The target is the bacterial hydrogenase assembly protein HypC: MCLSIPARVDEIEGNSAICTVGNSSYKASLELLTPEEVQVGDYVLIHTGFAIQKLDEVDAMETLKTFNDFKTLNEQMDQEEKDNNTHLI

The starting design is a 65-residue minibinder: SRKDKIKELKERLKDFLSRLYEKIKREGDPDDEKTRIRLMLIKEIIKEIESPDFVRKMARAFRRQ

Structure prediction before any mutation:
Amino acid sequence: MCLSIPARVDEIEGNSAICTVGNSSYKASLELLTPEEVQVGDYVLIHTGFAIQKLDEVDAMETLKTFNDFKTLNEQMDQEEKDNNTHLI
Amino acid sequence: SRKDKIKELKERLKDFLSRLYEKIKREGDPDDEKTRIRLMLIKEIIKEIESPDFVRKMARAFRRQ
Repeated sequence: MCLSIPARVDEIEGNSAICTVGNSSYKASLELLTPEEVQVGDYVLIHTGFAIQKLDEVDAMETLKTFNDFKTLNEQMDQEEKDNNTHLI
Repeated sequence: SRKDKIKELKERLKDFLSRLYEKIKREGDPDDEKTRIRLMLIKEIIKEIESPDFVRKMARAFRRQ
């Protein structure tokens, strides 16, 4: 499954961007967008190595929060599996 | 409950992507191949969100990053 995630554009080099999500950097193609619409500091939605849409900051932050909430839920589920592994199966 | 929270989070993502899809469809040139590709990719993401395994698959993707 390919993760769709908002990322902040750190560098633009031709038709490519170096983007950051948390501590990770990703190279994304800008060929599906108009390059003049994207500047360093913008947020873009990245899917399968492509920037597919420029996002305003509010949308980017809300979407990142939603992904972080999913991460937290998975951490809780993992802990419950360990706690229940004794005899619920 | 966690099932209710998962449903709420999936709905928030789907609502966002659906609004983005409609905005691109409304504002874009339907004869532009790049616009069609962007719309197709958003539909694929919405289908992935509807998968029952989405939450676990997304969390694993975060860990691999």

The binder meets HypC with three helices. Helix 1 runs along a helical stretch of the target that includes Thr66, Asp69, Phe70 and Leu73. Helix 2 covers target Leu32, in a loop, and the strand residues His47, Ile52 and Gln53. Helix 3 lies against a largely hydrophobic surface formed by target Leu3, Ile5, Phe67 and Phe70.

All structures and binding effects described here are computed, with none measured in the laboratory. Each candidate is made from the working design, initially the starting sequence, and its substitutions are carried forward only if it ranks better.

## Candidate 1

Binder Leu9, in helix 1, rests against target Thr66, Asp69 and Phe70, while Ala61, in helix 3, touches target Leu3. What do Leu9 to Ala and Ala61 to Phe do?

Prediction: The candidate ranks about the same. Ala9 keeps only target Phe70, while Phe61 spreads over target Leu3, Ile5 and Tyr26. A loss on one helix may offset a gain on the other.

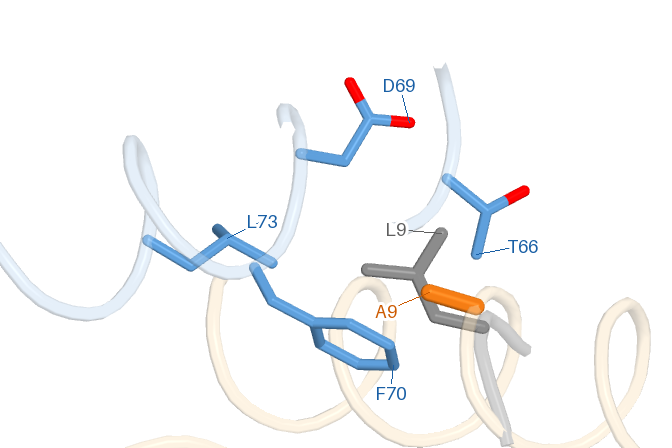
Leu9 to Ala near target Thr66, Asp69 and Phe70, with the old side chain gray, the new one orange and target residues blue. Here and below, any dashes link polar atoms that lie close in one sampled model; the text follows the consensus of the predictions, so the two can differ.

## Candidate 2

Binder Arg38, in helix 2, lies against target Leu32 and Leu33 and hydrogen-bonds to Gln53 and the Ile52 backbone. How does Arg38 to His fare alongside Leu9 to Trp, beside target Phe70?

Prediction: It ranks worse. His38 bonds to the backbone of target Leu32 and Ile52 but loses Leu33 and Gln53, and Trp9 bonds to the target Thr66 backbone. Histidine may be too short to replace arginine, though this pair does not separate the effects.

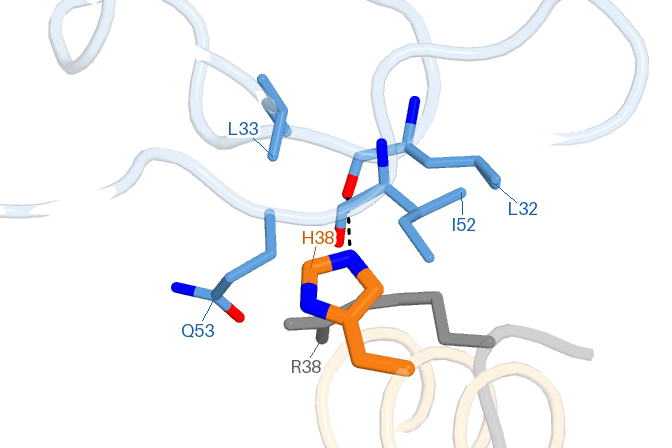
Arg38 to His among target Leu32, Leu33, Ile52 and Gln53.

## Candidate 3

Binder Ile42, in helix 2, grazes target Ile52, and Arg63, in helix 3, just reaches target Asp78. What follows from Ile42 to Lys with Arg63 to His?

Prediction: Predicted binding is far weaker. Lys42 meets target Ile52 and hydrogen-bonds to Gln53, but binder Leu41 and Ile24 lose their respective contacts with those residues. His63 has no lasting partner. A charge beside hydrophobic Ile52 may disturb the local packing, although either substitution could contribute.

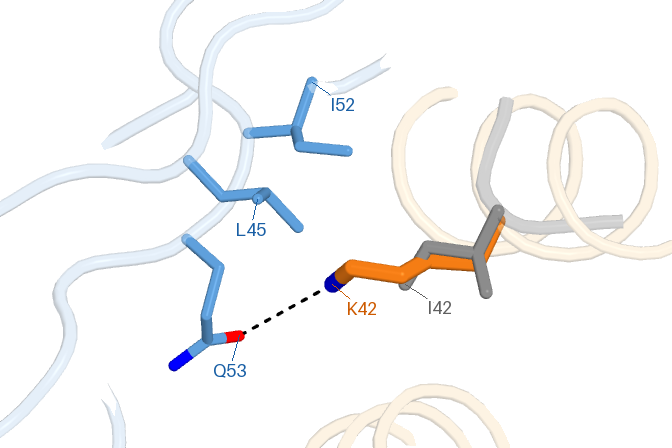
Ile42 to Lys beside target Leu45, Ile52 and Gln53.

## Candidate 4

Binder Leu17, in helix 1, skims target Leu45, and Glu48, in helix 2, skims target Cys2 and His47. Do Leu17 to Ile and Glu48 to Ala matter?

Prediction: The pair is predicted to be tolerated, without gain. Ile17 stays in faint contact and Ala48 has no steady contact, so probably little was at stake.

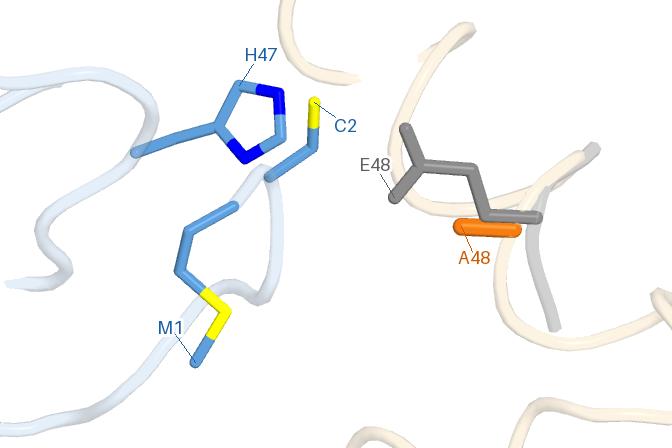
Glu48 to Ala near target Met1, Cys2 and His47.

## Candidate 5

In binder helix 1, Ile6 brushes target Phe70 and Leu73, and Leu9 sits on target Thr66, Asp69 and Phe70. What about Ile6 to Val with Leu9 to Trp?

Prediction: The ranking hardly moves. Val6 settles on target Leu73 and Trp9 again bonds to the target Thr66 backbone, while binder Lys10 and Leu13 lose packing. Since tryptophan is tolerated here, His38 becomes the likelier cause of candidate 2's decline.

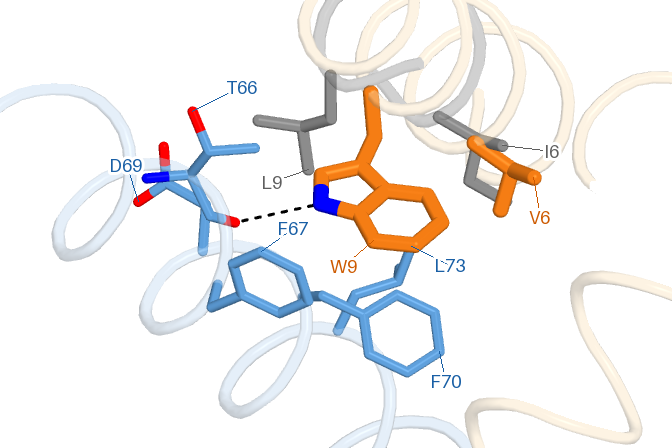
Leu9 to Trp and Ile6 to Val along target Thr66, Phe70 and Leu73.

## Candidate 6

In binder helix 3, Lys57 leans on target Met1 and Arg63 lightly touches target Asp78. How do Lys57 to Arg and Arg63 to Met compare?

Prediction: Predicted binding is essentially unchanged. Arg57 only grazes target Met1 and Leu3, while Met63 finds target Lys71. These peripheral contacts seem to carry little weight.

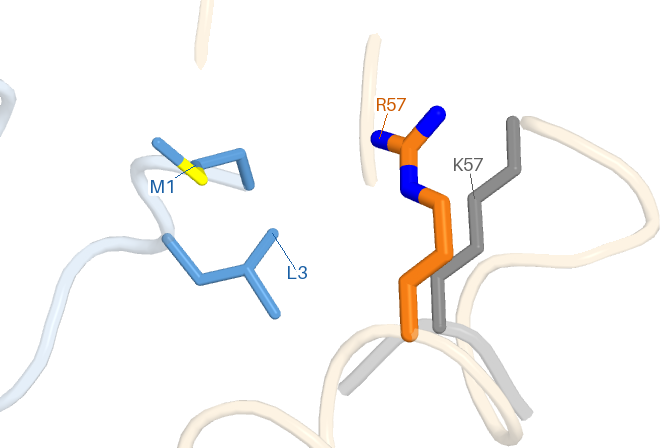
Lys57 to Arg near target Met1 and Leu3.

## Candidate 7

Binder Leu20, in helix 1, contacts target Gln53, and binder Arg63 sits at the edge of target Asp78. What happens with Leu20 to Val and Arg63 to Ala?

Prediction: The smaller side chains are predicted to be tolerated. Val20 still reaches target Gln53, and Ala63 makes no stable contact. Arg63 thus looks dispensable, which points toward Lys42 as the problem in candidate 3.

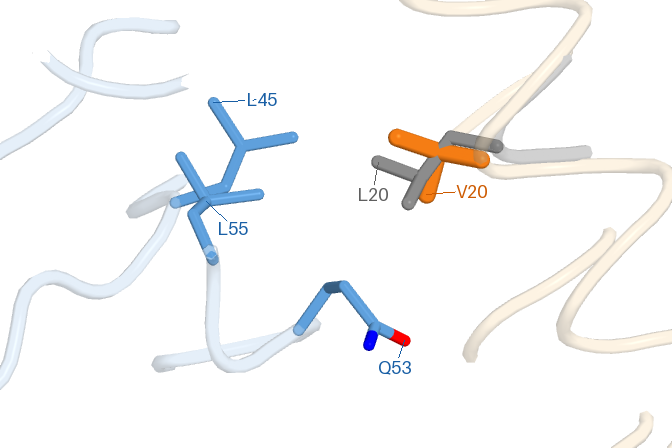
Leu20 to Val beside target Leu45, Gln53 and Leu55.

## Candidate 8

Binder Ile37 and Arg38 both touch target Leu32, and the arginine also bonds to target Ile52 and Gln53. What is the effect of Ile37 to Met with Arg38 to Val?

Prediction: The pair is predicted to diminish binding. Met37 retains target Leu32, and Val38 touches target Leu32 and Ile52. Valine's side chain cannot hydrogen-bond, so losing the arginine's bonds is the likely cost.

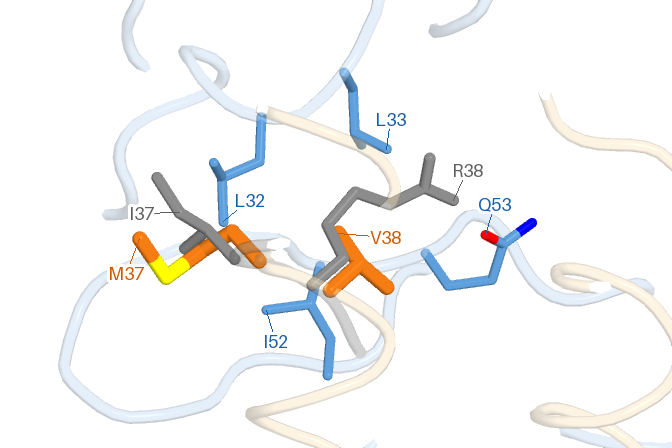
Arg38 to Val and Ile37 to Met near target Leu32, Ile52 and Gln53.

## Candidate 9

In binder helix 2, Lys34 touches target Glu31 and Leu32 and bonds to the Glu31 backbone, while Leu41 contacts target His47 and Ile52. How do Lys34 to Asp and Leu41 to Phe rank?

Prediction: They rank about level with the working design. Phe41 adds target Leu32 and Phe50 to leucine's contacts, but Asp34 loses target Glu31. Broader aromatic packing may be balancing that loss.

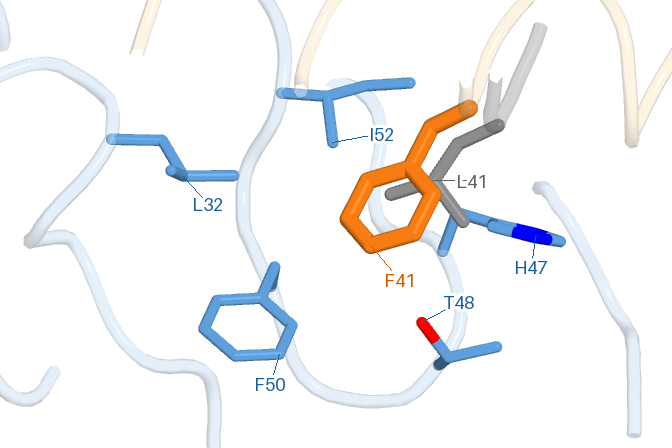
Leu41 to Phe among target Leu32, His47, Phe50 and Ile52.

## Candidate 10

Binder Ile6 grazes target Phe70 and Leu73, and Ala59, in helix 3, rests on target Asn74. What comes of Ile6 to Tyr with Ala59 to Thr?

Prediction: There is no clear change in predicted binding. Both new side chains hydrogen-bond to target Asn74, and Tyr6 also covers target Phe70, Leu73 and Met77. Binder Val55 loses its backbone bond to Asn74, so the interactions may largely be traded.

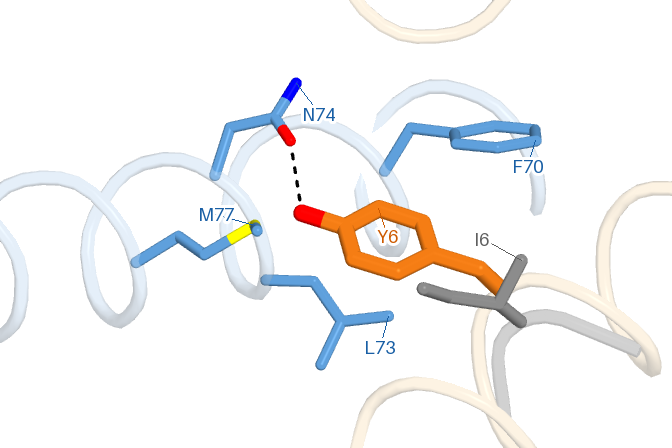
Ile6 to Tyr against target Phe70, Leu73, Asn74 and Met77.

## Candidate 11

Binder Ile37 touches target Leu32, while Phe62, in helix 3, meets target Ile5, Phe67 and Lys71. Do Ile37 to Val and Phe62 to Trp change the ranking?

Prediction: It stays about the same. Val37 keeps target Leu32, and Trp62 exchanges target Lys71 for Val21. Both positions remain hydrophobic, which may be enough.

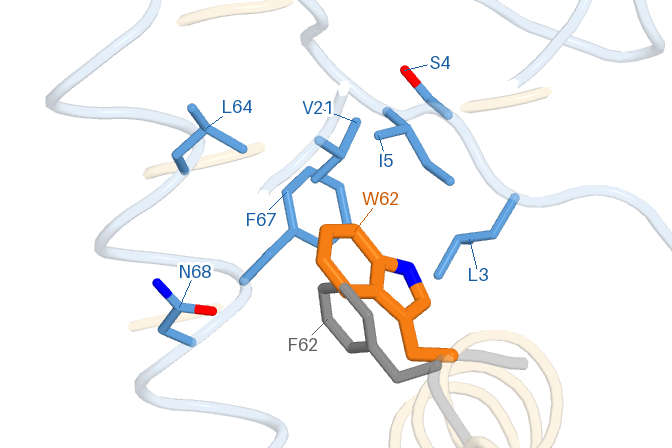
Phe62 to Trp near target Ile5, Val21 and Phe67.

## Candidate 12

Binder Leu20 and Ala59 lie against target Gln53 and Asn74, respectively. What do Leu20 to Glu and Ala59 to Leu bring?

Prediction: The substitutions are predicted to be tolerated, with no advantage. Glu20 bonds to target Gln53 and touches Leu55, and Leu59 extends to target Met77. Glu20 also approaches the negatively charged target Asp59, and repulsion there could offset the additions.

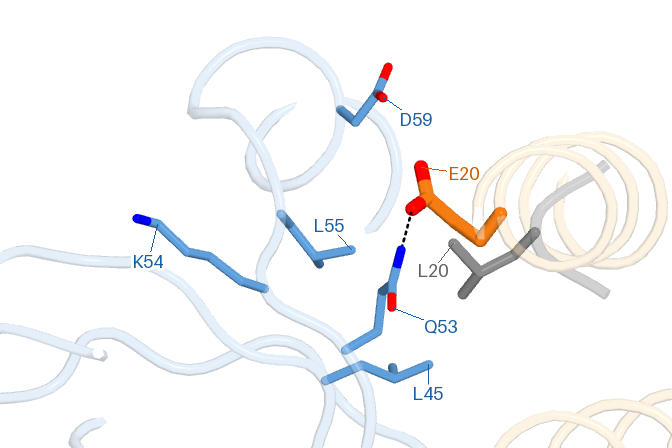
Leu20 to Glu near target Gln53, Leu55 and Asp59.

## Candidate 13

Binder Leu9 contacts target Thr66, Asp69 and Phe70, and binder Phe62 contacts target Ile5, Phe67 and Lys71. How does Leu9 to Met with Phe62 to Leu fare?

Prediction: Predicted binding holds roughly steady. Met9 gives up target Thr66, and Leu62 keeps only target Lys71. The contacts do not explain why this costs so little.

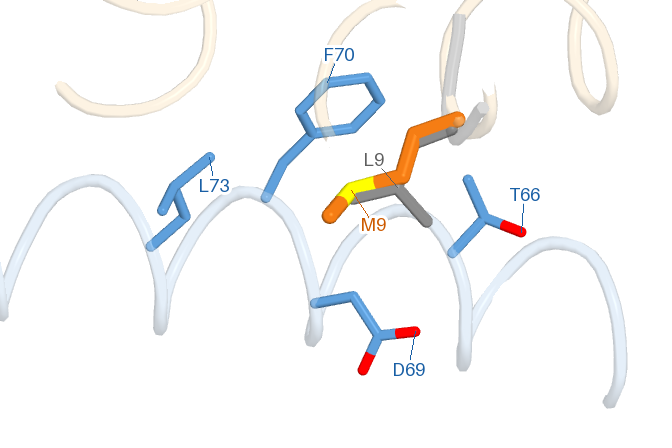
Leu9 to Met beside target Thr66, Asp69 and Phe70.

## Candidate 14

Binder Leu17 scarcely reaches target Leu45, while binder Lys34 bonds to the target Glu31 backbone. What results from Leu17 to Gln and Lys34 to Asp?

Prediction: The candidate ranks much like the working design. Gln17 brushes target Ser4 and Leu45, and Asp34 retains only target Leu32. The Glu31 bond appears to be of minor importance.

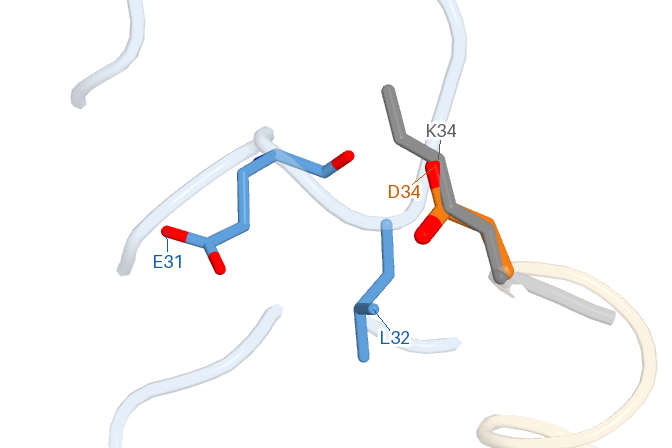
Lys34 to Asp next to target Glu31 and Leu32.

## Candidate 15

Binder Arg38 hydrogen-bonds to target Gln53 and the backbone of Ile52, a residue that binder Ile42 grazes. What do Arg38 to Lys and Ile42 to Glu do?

Prediction: Predicted binding is weaker. Both new residues touch target Ile52, but Lys38 makes none of arginine's hydrogen bonds. Positive charge alone seems a poor replacement for the branched guanidinium group, though the new charge at position 42 may also hurt.

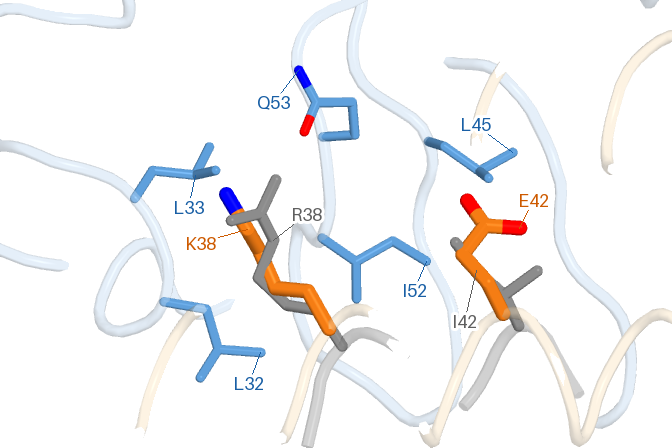
Arg38 to Lys and Ile42 to Glu around target Leu32, Ile52 and Gln53.

## Candidate 16

Binder Leu41 sits on target His47 and Ile52, and binder Ala61 on target Leu3. What happens when Leu41 to Phe accompanies Ala61 to Phe?

Prediction: The pair is predicted to boost binding, and both substitutions enter the working design. Phe41 contacts target Leu32, His47, Phe50 and Ile52, while Phe61 covers target Leu3, Ile5 and Val21. Binder Glu44 gains a hydrogen bond to target His47, and binder Gln65 to the target Asn23 backbone.

The rings probably bury hydrophobic surface that the smaller residues leave open. Each gave no gain with a different partner, in candidates 1 and 9, so either those partners masked a benefit or both rings are needed.

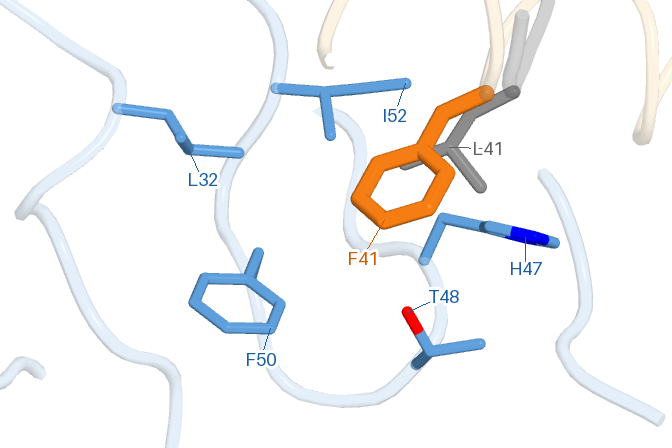
Leu41 to Phe against target Leu32, His47, Phe50 and Ile52.

## Candidate 17

Binder Arg12, in helix 1, now touches target Thr66 and forms a salt bridge with Asp69, though it lies near the like-charged Lys65. Binder Phe54, in helix 3, meets target Phe70. How do Arg12 to Lys and Phe54 to Leu fare?

Prediction: Together they are predicted to be damaging. Lys12 loses the salt bridge and only skims target Thr66, while Leu54 touches target Leu3 and Phe70. The cost could come from the missing charge pair, the missing aromatic ring, or both.

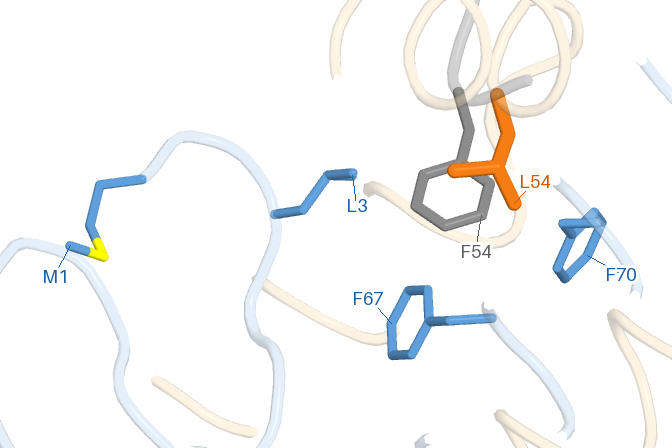
Phe54 to Leu near target Leu3, Phe67 and Phe70.

## Candidate 18

Binder Ile45, in helix 2, rests on target Ser4 and His47, and Met58, in helix 3, on target Leu3 and Phe67. What follows from Ile45 to Gly with Met58 to Val?

Prediction: This candidate ranks better and becomes the working design. Gly45 hardly touches the target, while Val58 contacts target Leu3, Phe67 and Phe70. Binder Leu17 now reaches target Ser4, and binder Val55 regains target Phe70 and its backbone bond to Asn74. Although glycine usually destabilizes helices, less bulk may let the binder seat more closely. Neither substitution can be credited alone.

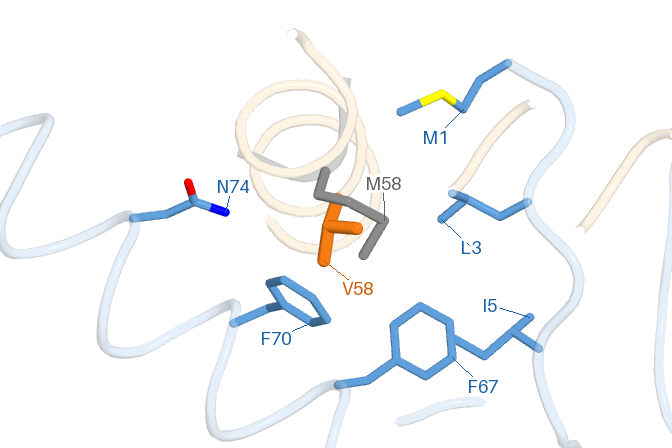
Met58 to Val among target Leu3, Phe67 and Phe70.

## Candidate 19

In binder helix 3, Arg56 has no consistent target partner and Lys57 touches target Met1. What do Arg56 to Lys and Lys57 to Arg change?

Prediction: Predicted binding is about the same, so the working design stands. Lys56 also lacks a steady contact, and Arg57 merely grazes target Cys2. Exchanging similar charges at the rim probably matters little.

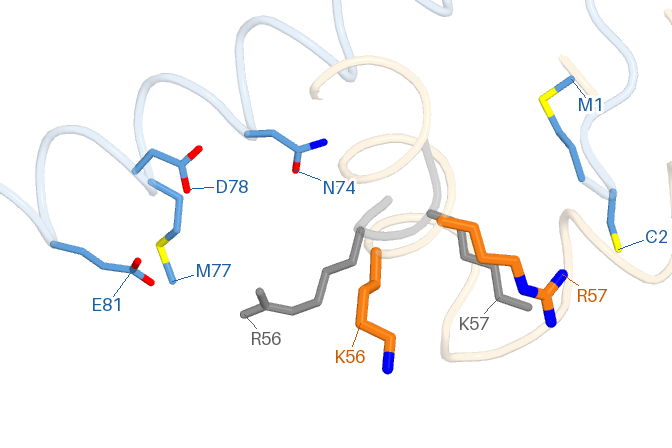
Lys57 to Arg and Arg56 to Lys with target Met1, Cys2, Asn74 and Asp78.

## What does HypC want from a binder?

The best design is candidate 18, which carries Leu41 to Phe, Ile45 to Gly, Met58 to Val and Ala61 to Phe. It ranks far better than the start, and its interface is predicted with confidence.

Its sequence is: SRKDKIKELKERLKDFLSRLYEKIKREGDPDDEKTRIRLMFIKEGIKEIESPDFVRKVARFFRRQ

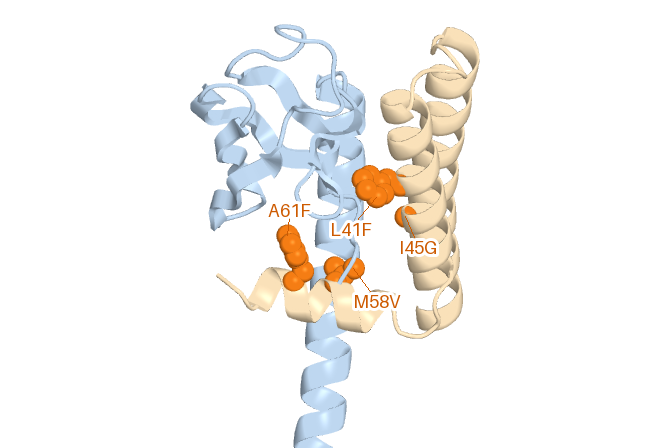
The final complex, with the target pale blue, the binder pale orange and side chains that differ from the start as orange spheres.

The predictions favor aromatic rings together at binder positions 41 and 61, one over target Leu32, His47, Phe50 and Ile52, the other over target Leu3, Ile5, Val21 and Tyr26. With these in place, they favor the smaller pairing of Gly45 and Val58. Hydrophobic side chains at binder positions 9, 13, 54, 55 and 58 surround target Phe70, while positions 9, 20, 37, 57, 59 and 62 accept some variation.

They also favor arginine at binder position 38, where it spans the target's Leu32 loop and bonds to Ile52 and Gln53. Every candidate replacing it ranks worse, although each carries a second substitution. On less direct evidence, it is best to avoid a charge at binder position 42, or replacing binder Arg12 and Phe54 together. Added hydrogen bonds do not by themselves ensure stronger predicted binding, and the gains here appear to come mainly from a better hydrophobic fit.